Client: The target is the bacterial ferric uptake regulation protein, with this sequence: MTLSNLKNQYNDYIKLNGLKSSKRRDLIFENIVKKIGHFTTDDIYSDLLKTDPVIGIATVYRTIRLLVDSGILVEHTFGEKRGFFEINNQQAPEHGHLICLKCGHITEFYSKTIEKNVKFMQKQHNYKINSYKFEIFGICPKCQKSEK

The starting design is this antibody Fv: VH: EVQLQESGPSLVKPSQTLSLTCSVTGDSVTNNIWSWIRKFPGNKLEYMGYIIDDGPPVYHPSLKSRISITRDTSKNQYYLQLNSVTTEDTATYYCARQPLDYWGQGTSVTVSS VL: DIVLTQSPATLSVTPGDSVSLSCRASQSISNNLHWYQQKSHESPRLLIKYTDILESGIPSRFSGSGSGTDFTLSINSVETEDFGMYFCQQSSFFPTTFGGGTKLEIK

Predicted structure:
């Protein structure tokens, strides 16, 4: 997914839903598309405070929600911890997440076996599949050492 | 300019429901993110949860089974309900606006027979 | 949950002294660490947000620094109005958590 494609998707969603243009929303979007990996609302808000000290945290929350609804962002709820986001990169292989229930550490992984099962479900149920989520919850090696 | 004020009972019996009101002036409860925090004896602070716009409220996992945060836009108020209280819920309760820049004065609640 | 450990628990100083209060997180919280002052019978007052951003209306003698797991609140030339409790708070991981506090008291 290129930056140009993300901008087009963003602008198309704004038009489709009859939303007015917003300079603040656009600045938040520009900040978000520069992120690599997982981030929280607070990560975005703290970055924006450096250049716009009067920005409201609720505006950042609303923009992130809009980007999730548009498919630009993927929201993850890892265990009881919520509000983790990443850019939906359609060019990268779908990946799973291993989530530590103790410390919240996230390990990304890729599985050919899961991809085969997804393709089987597409054939068996005649679905055009756009995406999937696969999350595994457990205790990471570091936290296992602390459990003694 | 923004002001928050807690109100409600100062004494609640065990197993009853604690109900608190936060009255907001200088801002709308339909804007921003509105929170409840409590401080236990011994100065331990606990974030209880929040409500934003038209989204679902978000609660501390340890309270999820017995907490409710709601709002009334016509009164510009938001509310805390905590069910099945015990003496361990004795605390000073604060309402606050995110990013926790405005707090109410706090209301002391004792749970006792 | 993220544990925030504040030290020292109590700090006794004379007005005019410069002091540093420590907050250490059990894991990295990036720069998402905030500082509050609470005086007796008052609500907490936000001093510093996101490690080093001074809240509007807070005197410039307050400053913050740190990153990752180790954070410091500094007060240059403590004034009599500065005595009270100081709390740190992290916002990287829900539920947001607070430190146990440092009491700044007159010597």
């Amino acid at each position: 997914m290129t930056l140009s494609n993300l901008k087009n998707q963003y602008n198309d969603y704004i038009k489709l839903n009859g939303l007015k243009s917003s300079k603040r929303r656009d600045l938040i979007f520009e900040n978000i598309v520069k992120k690599i990996g997982h981030f929280t609302t607070d990560d975005i808000y703290s970055d924006l405070l450096k250049t716009d000290p009067v920005i409201g945290i609720a505006t950042v929350y609303r923009t992130i929600r809009l980007l999730v609804d548009s498919g630009i962002l993927v929201e993850h709820t890892f265990g009881e911890k919520r509000g983790f986001f990443e850019i939906n990169n359609q060019q990268a292989p779908e990946h799973g997440h291993l989530i530590c229930l103790k410390c919240g550490h996230i390990t990304e992984f890729y599985s050919k076996t899961i991809e085969k099962n997804v393709k089987f479900m597409q054939k068996q149920h005649n679905y055009k599949i756009n995406s999937y989520k696969f999350e595994i919850f457990g205790i990471c090696p570091k936290c296992q050492k602390s459990e003694k | 300019e923004v002001q928050l004020q807690e109100s409600g009972p100062s004494l609640v019996k065990p197993s009853q429901t604690l109900s608190l009101t936060c009255s907001v002036t200088g801002d709308s409860v339909t804007n921003n993110i509105w929170s409840w925090i409590r401080k236990f004896p011994g100065n331990k602070l606990e974030y209880m949860g929040y409500i934003i716009d038209d989204g679902p409220p978000v609660y501390h996992p340890s309270l999820k089974s017995r907490i409710s945060i709601t709002r009334d836009t016509s009164k510009n108020q938001y509310y805390l309900q905590l069910n099945s209280v015990t003496t361990e819920d004795t605390a000073t309760y604060y309402c606050a606006r995110q990013p926790l820049d405005y707090w109410g004065q706090g209301t002391s609640v004792t749970v006792s027979s | 949950d993220i544990v925030l450990t504040q030290s020292p628990a109590t700090l006794s100083v004379t007005p005019g002294d410069s002091v540093s209060l420590s907050c250490r997180a059990s894991q990295s919280i990036s720069n998402n660490l905030h500082w509050y002052q609470q005086k007796s019978h008052e609500s907490p007052r936000l001093l510093i947000k996101y490690t080093d951003i001074l809240e509007s209306g807070i005197p410039s003698r307050f400053s913050g620094s740190g990153s990752g797991t180790d954070f410091t609140l500094s007060i240059n030339s403590v004034e009599t109005e500065d005595f009270g409790m100081y709390f740190c708070q992290q916002s990287s991981f829900f539920p947001t958590t607070f430190g146990g506090g440092t009491k700044l008291e007159i010597k």

Consultant: Every structure and binding outcome here is a computed prediction, not a measurement.

Client: Numbering each chain sequentially, the first trial is VH Tyr50Ser. Is this variant predicted to bind worse than the starting design?

Consultant: Yes, it is worse. The swap replaces a large aromatic side chain in CDR-H2 with a small polar one. Neither version settles into a reliable pose on the target, so no particular contact explains the drop.

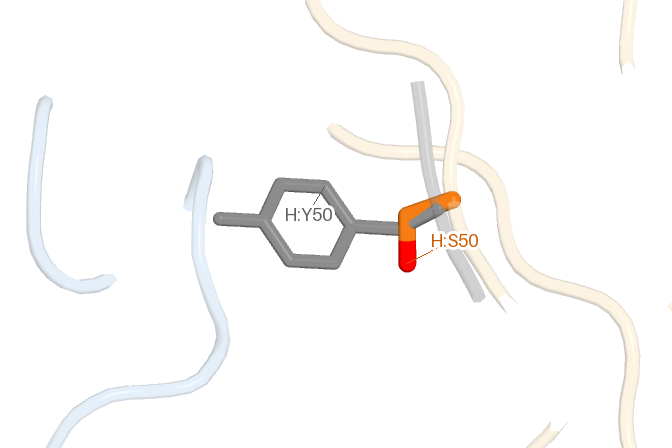
VH Tyr50Ser, with the old binder laid onto the new pose and the old side chain gray, the new one orange and no target residue (blue in these close-ups) near enough to draw. Each close-up shows one of several predicted models, with close polar atoms joined by dashes; a bond that most other predictions lack is treated as absent in the text.

Client: Is VL Phe94Tyr likely to harm binding?

Consultant: No, it is likely neutral. Adding a hydroxyl to this CDR-L3 ring is a conservative change, and the placement on the target is uncertain with or without it. We keep phenylalanine.

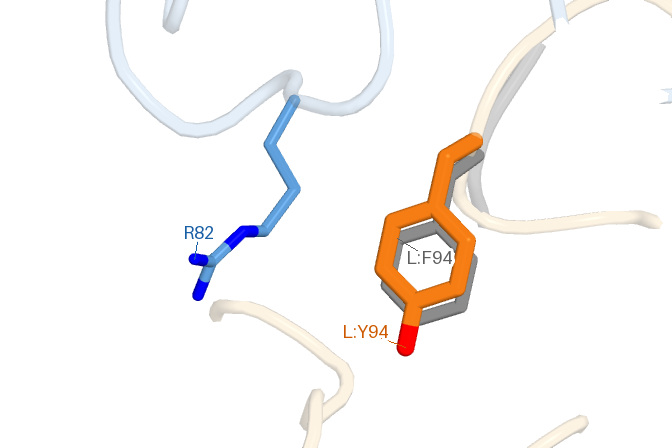
VL Phe94Tyr, shown with target Arg82.

Client: Which way does predicted binding move with VH Asn32Leu?

Consultant: Downward. This CDR-H1 position loses a polar amide for a hydrophobic group of similar size, but with no dependable pose for either version, the cause is unclear.

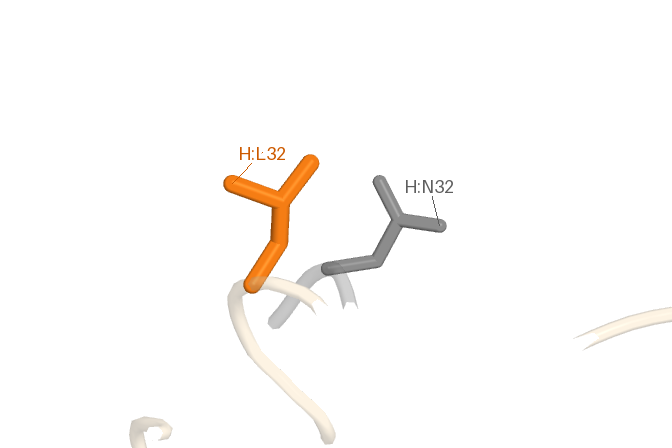
VH Asn32Leu, with the old binder laid onto the new pose and no target residue within drawing range.

Client: Is VL Ser91Gly expected to be a stronger or weaker binder?

Consultant: Weaker. Glycine removes a hydroxyl from CDR-L3 and may loosen the loop, though both complexes are too uncertain to confirm a reason. The starting sequence remains the best design so far.

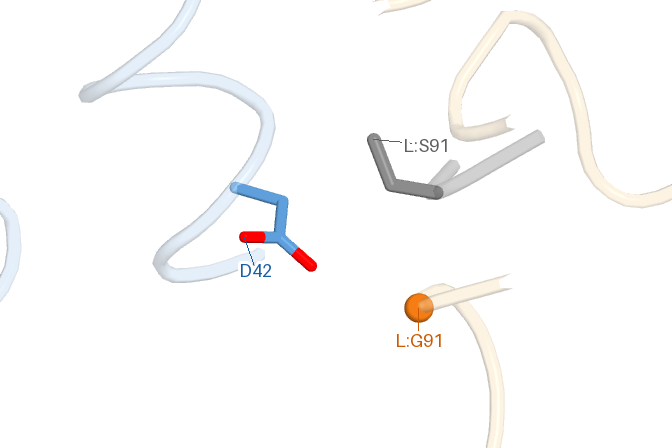
VL Ser91Gly, shown with target Asp42.

Client: What does VH Gln98Met do to the modelled strength of the complex?

Consultant: It strengthens it. With glutamine there is no trustworthy pose; with methionine one emerges, and this CDR-H3 residue lightly brushes Ile57 and Tyr61 in a helical part of the target. Those side chains offer nonpolar surface, which plausibly suits methionine better than an amide. We carry Met98 forward.

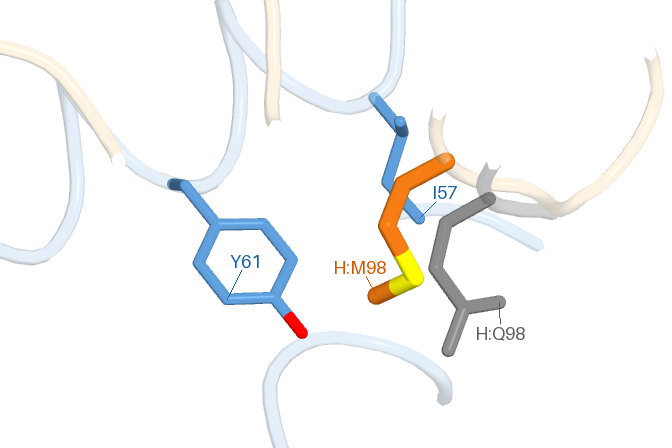
VH Gln98Met, shown with target Ile57 and Tyr61.

Client: Would you class VH Met98Glu as affinity-enhancing, affinity-reducing or neutral?

Consultant: Strongly affinity-reducing, by prediction. Methionine's light contact with target Ile57 and Tyr61 gives way to a complex with no clear pose. A carboxylate is costly to strip of water, and this nonpolar patch probably offers little in return, which also fits the weaker showing of glutamine.

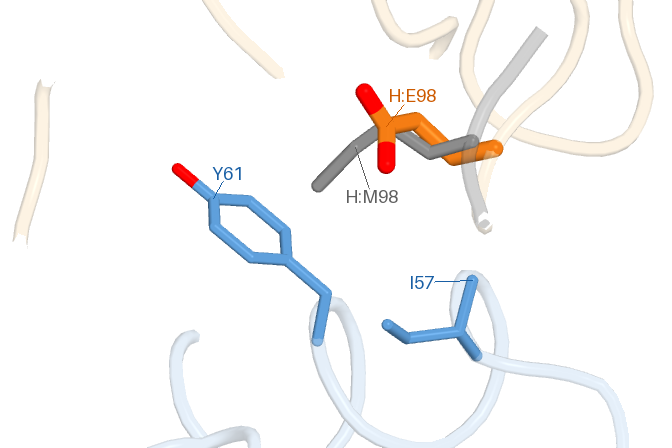
VH Met98Glu, shown with target Ile57 and Tyr61.

Client: Is VH Asp53Trp predicted to bind worse than the best design so far?

Consultant: Yes, far worse. The aspartate in CDR-H2 rests against target Arg62 and forms a salt bridge with it, whereas the tryptophan variant cannot be placed reliably. Losing the charge pair is a likely cause, though the added bulk could also matter.

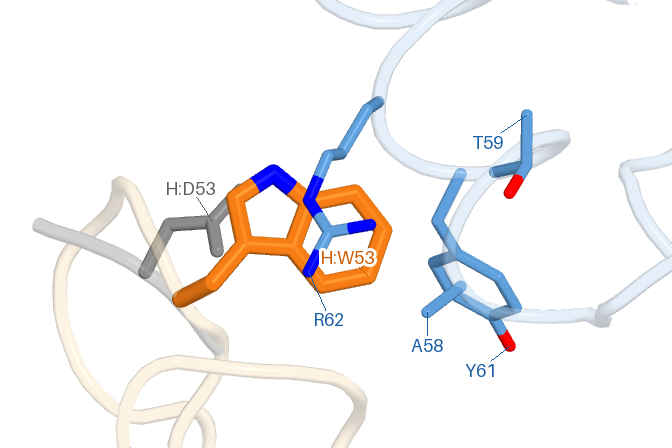
VH Asp53Trp, with the variant laid onto the earlier design's pose beside target Ala58, Thr59, Tyr61 and Arg62.

Client: Is VL Ser91Arg likely to be harmful?

Consultant: Yes, likely very harmful. In the best design so far, this serine hydrogen-bonds to target Asp42; with arginine, the pose becomes uncertain. An opposite charge looks attractive on paper, but arginine may be too long for the space. Since glycine also fared worse earlier, I infer that a small hydrogen-bonding group suits this spot.

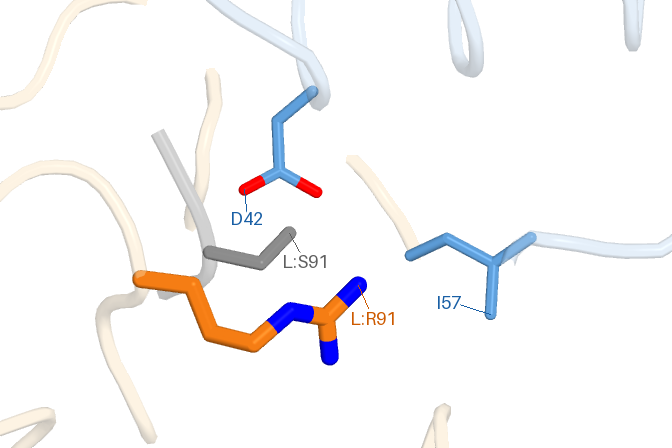
VL Ser91Arg, shown with target Asp42 and Ile57.

Client: In which direction does VH Tyr50Arg shift predicted binding?

Consultant: Sharply downward. The tyrosine grazes target Tyr61, and arginine leaves no convincing pose. So light a contact hardly explains so large a loss. Serine was also worse here, so the ring may help support the binding surface as well as meet the target.

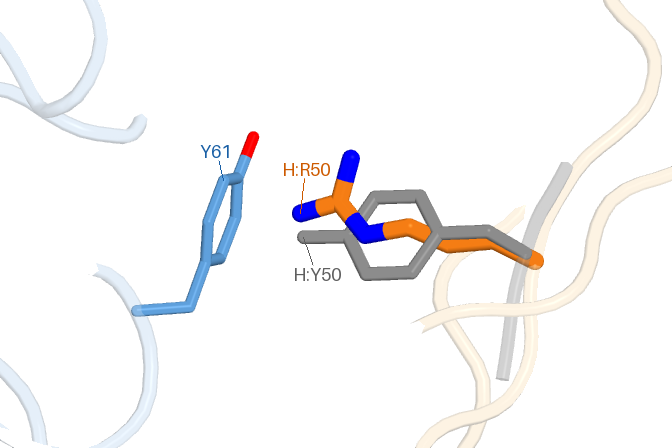
VH Tyr50Arg, with the variant laid onto the earlier design's pose beside target Tyr61.

Client: Should VL Ser92Leu be stronger or weaker than the best design so far?

Consultant: Much weaker, in the prediction. This CDR-L3 serine just reaches Thr40 in a target loop, and the leucine variant has no settled placement. A branched hydrophobic group might crowd this polar area or disturb the neighbouring VL Ser91, but the contacts don't establish either.

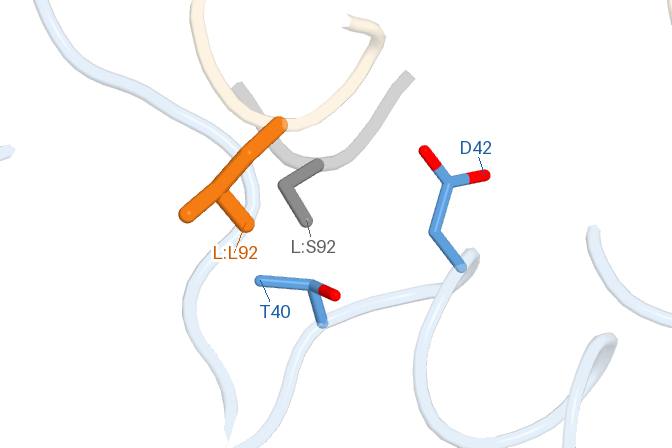
VL Ser92Leu, shown with target Thr40 and Asp42.

Client: What is VH Asn32Tyr expected to do to the complex?

Consultant: Weaken it greatly. Asparagine makes only glancing contact with target Ala58 and Arg62, and with tyrosine the pose is no longer credible. Leucine also did worse here, so the compact polar amide may matter, perhaps for the shape of CDR-H1.

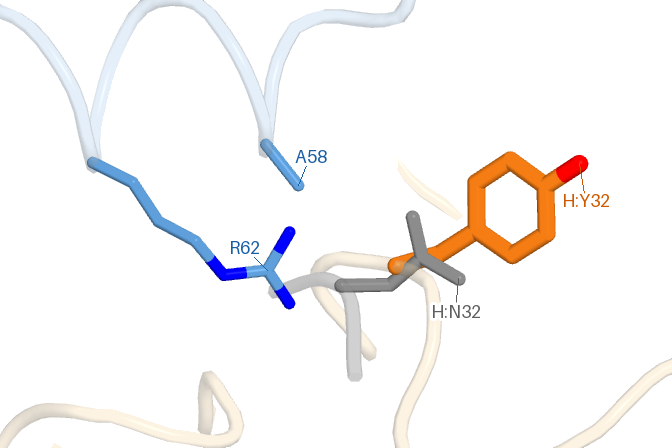
VH Asn32Tyr, shown with target Ala58 and Arg62.

Client: How would you classify the predicted effect of VH Val58Tyr on affinity?

Consultant: Neutral. Valine, in CDR-H2, has no consistent contact with the target, while tyrosine lies against Arg82 on a target strand and hydrogen-bonds to it. Those additions bring no clear gain, possibly because holding a flexible arginine in place has its own cost. Valine stays.

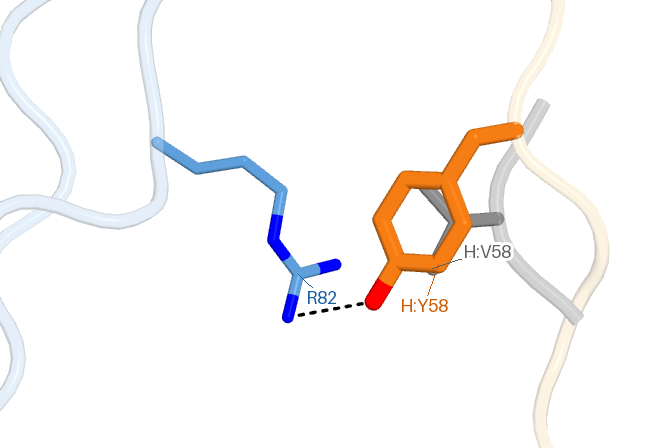
VH Val58Tyr, shown with target Arg82.

Client: Does VL Ser30Glu come out as a worse binder in the prediction?

Consultant: Yes, by a wide margin. This CDR-L1 serine sits at the edge of contact with target Asp43, and the glutamate variant lacks a reliable pose. Repulsion is the natural inference, since the swap brings a negative charge toward the acidic pair of target Asp42 and Asp43.

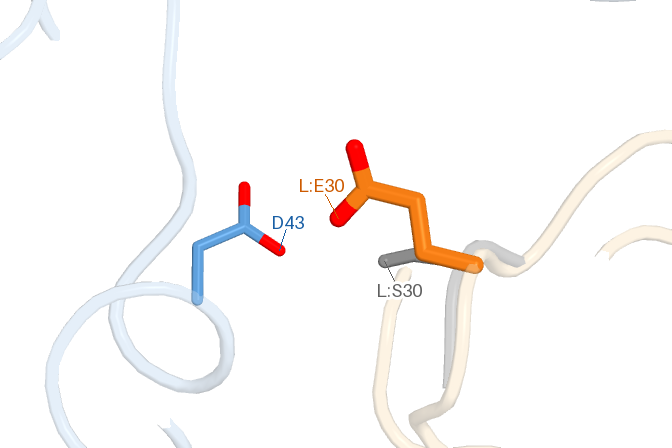
VL Ser30Glu, with the variant laid onto the earlier design's pose beside target Asp43.

Client: Is VH Val58Ala likely to hurt binding?

Consultant: Yes, it is likely harmful. Valine has no lasting target contact to lose, yet alanine leaves the pose in doubt, so the contacts don't explain it. As tyrosine was tolerated, the position may need some bulk to support its surroundings.

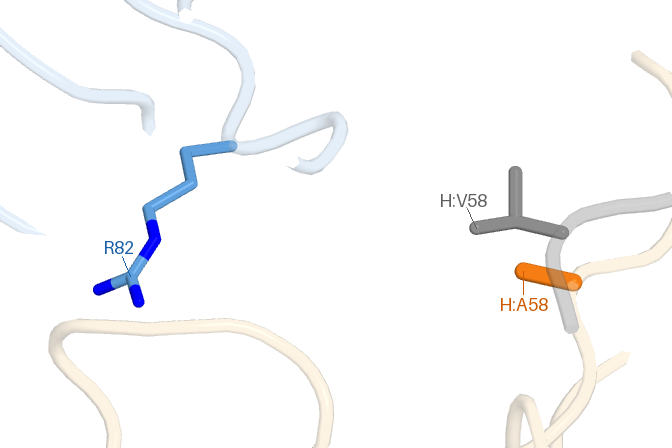
VH Val58Ala, shown with target Arg82.

Client: Which way does computed binding go with VH Met98Leu?

Consultant: Upward. Leucine skims target Ile57 and Tyr61 just as methionine does, and elsewhere the backbone of VH Asn31 gains a hydrogen bond to target Arg62. Leucine keeps the nonpolar character and might seat the loops a little differently, though its own contacts show no advantage. The Leu98 variant becomes the best design so far.

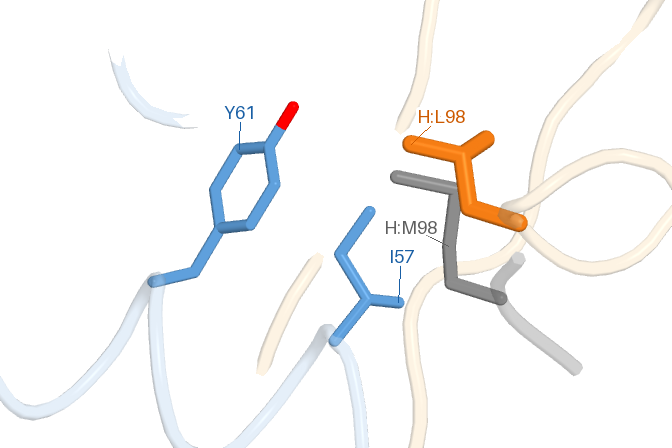
VH Met98Leu, shown with target Ile57 and Tyr61.

Client: Is VH Gly55Trp a stronger or weaker predicted binder?

Consultant: Much stronger. Glycine at this CDR-H2 position makes no regular contact with the target, whereas tryptophan nestles against Tyr61, Arg62 and Arg65 on the target's helical surface. Its broad ring is well suited to both an aromatic neighbour and the long chains and flat charged ends of arginines, so covering that unused surface probably accounts for the gain. We keep Trp55 alongside Leu98.

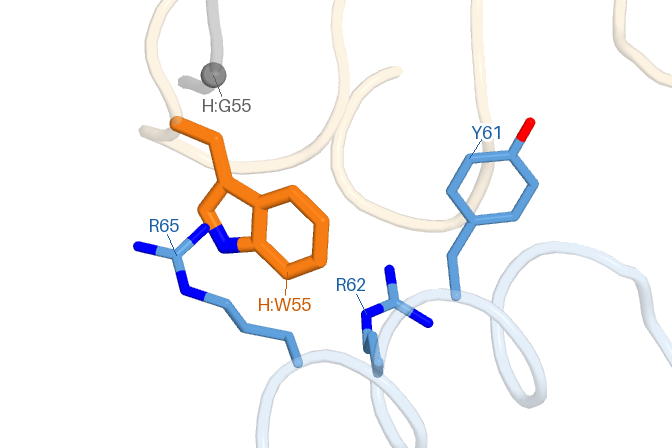
VH Gly55Trp, shown with target Tyr61, Arg62 and Arg65.

Client: What does VH Leu98Met do to the predicted strength of that complex?

Consultant: Nothing notable. Both side chains make the same faint contact with target Ile57 and Tyr61. Leucine's earlier advantage doesn't show with VH Trp55 present, so nonpolar character seems a firmer lesson than the choice between these two. Leucine stays.

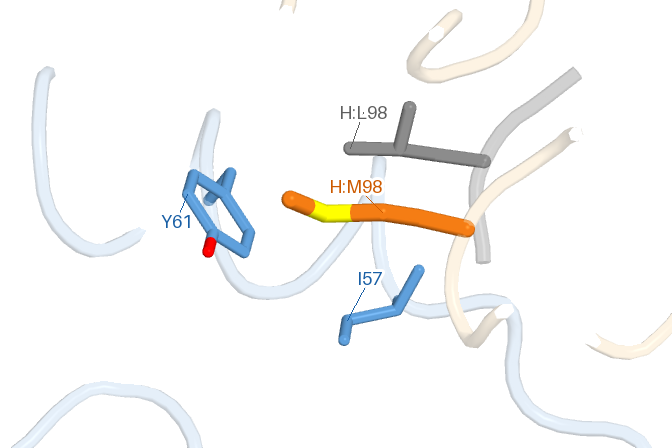
VH Leu98Met, shown with target Ile57 and Tyr61.

Client: Which design is best overall?

Consultant: The one carrying VH Gly55Trp and VH Gln98Leu. It is predicted to bind far better than the start, with moderate confidence in the modelled interface. Its sequence is: VH: EVQLQESGPSLVKPSQTLSLTCSVTGDSVTNNIWSWIRKFPGNKLEYMGYIIDDWPPVYHPSLKSRISITRDTSKNQYYLQLNSVTTEDTATYYCARLPLDYWGQGTSVTVSS VL: DIVLTQSPATLSVTPGDSVSLSCRASQSISNNLHWYQQKSHESPRLLIKYTDILESGIPSRFSGSGSGTDFTLSINSVETEDFGMYFCQQSSFFPTTFGGGTKLEIK

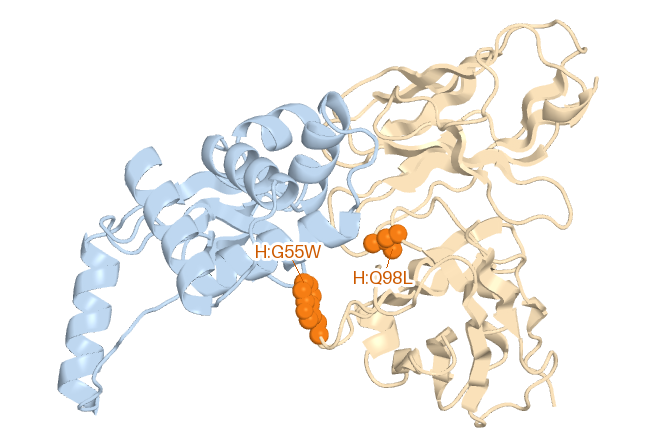
The whole final complex, with the target pale blue, the binder pale orange and the side chains that differ from the start as orange spheres.

Client: What does this target want from a binder?

Consultant: The predictions favor nonpolar and aromatic cover for the target's helical patch around Ile57 and Tyr61. VH Trp55 spans target Tyr61, Arg62 and Arg65, and leucine or methionine suits VH 98. In the final model, VH Ile33, Tyr50 and Ile52 also lie against Tyr61, while VH Pro99 meets target Tyr45 and Ile57. Target Arg62 takes polar partners too: a salt bridge from VH Asp53 and hydrogen bonds from the backbones of VH Thr30 and Asn31.

On the acidic side, the predictions favor uncharged hydrogen-bond donors. VL Ser91 and Tyr50 bond to target Asp42, and VL Asn32 to Asp43, with the VL Tyr50 ring also covering target Tyr45, Ser46 and Leu49. Further out, VH Val58 rests on target Arg82, VL Phe93 on Phe84, and VL Gln27 meets Cys103 and the Gly104 backbone. Many of these supporting residues were never swapped, so their importance is read from the model alone.

As for what to avoid, the predictions disfavor glutamine or glutamate at VH 98, a negative charge at VL 30, and giving up the VH Tyr50 ring or the VH Asp53 salt bridge. They favor keeping VH Asn32, VL Ser91 and VL Ser92 small and polar, and VH 58 at least as large as valine. The one large predicted gain comes from adding a ring at VH 55, where target surface lay uncovered and there was no steady contact to lose.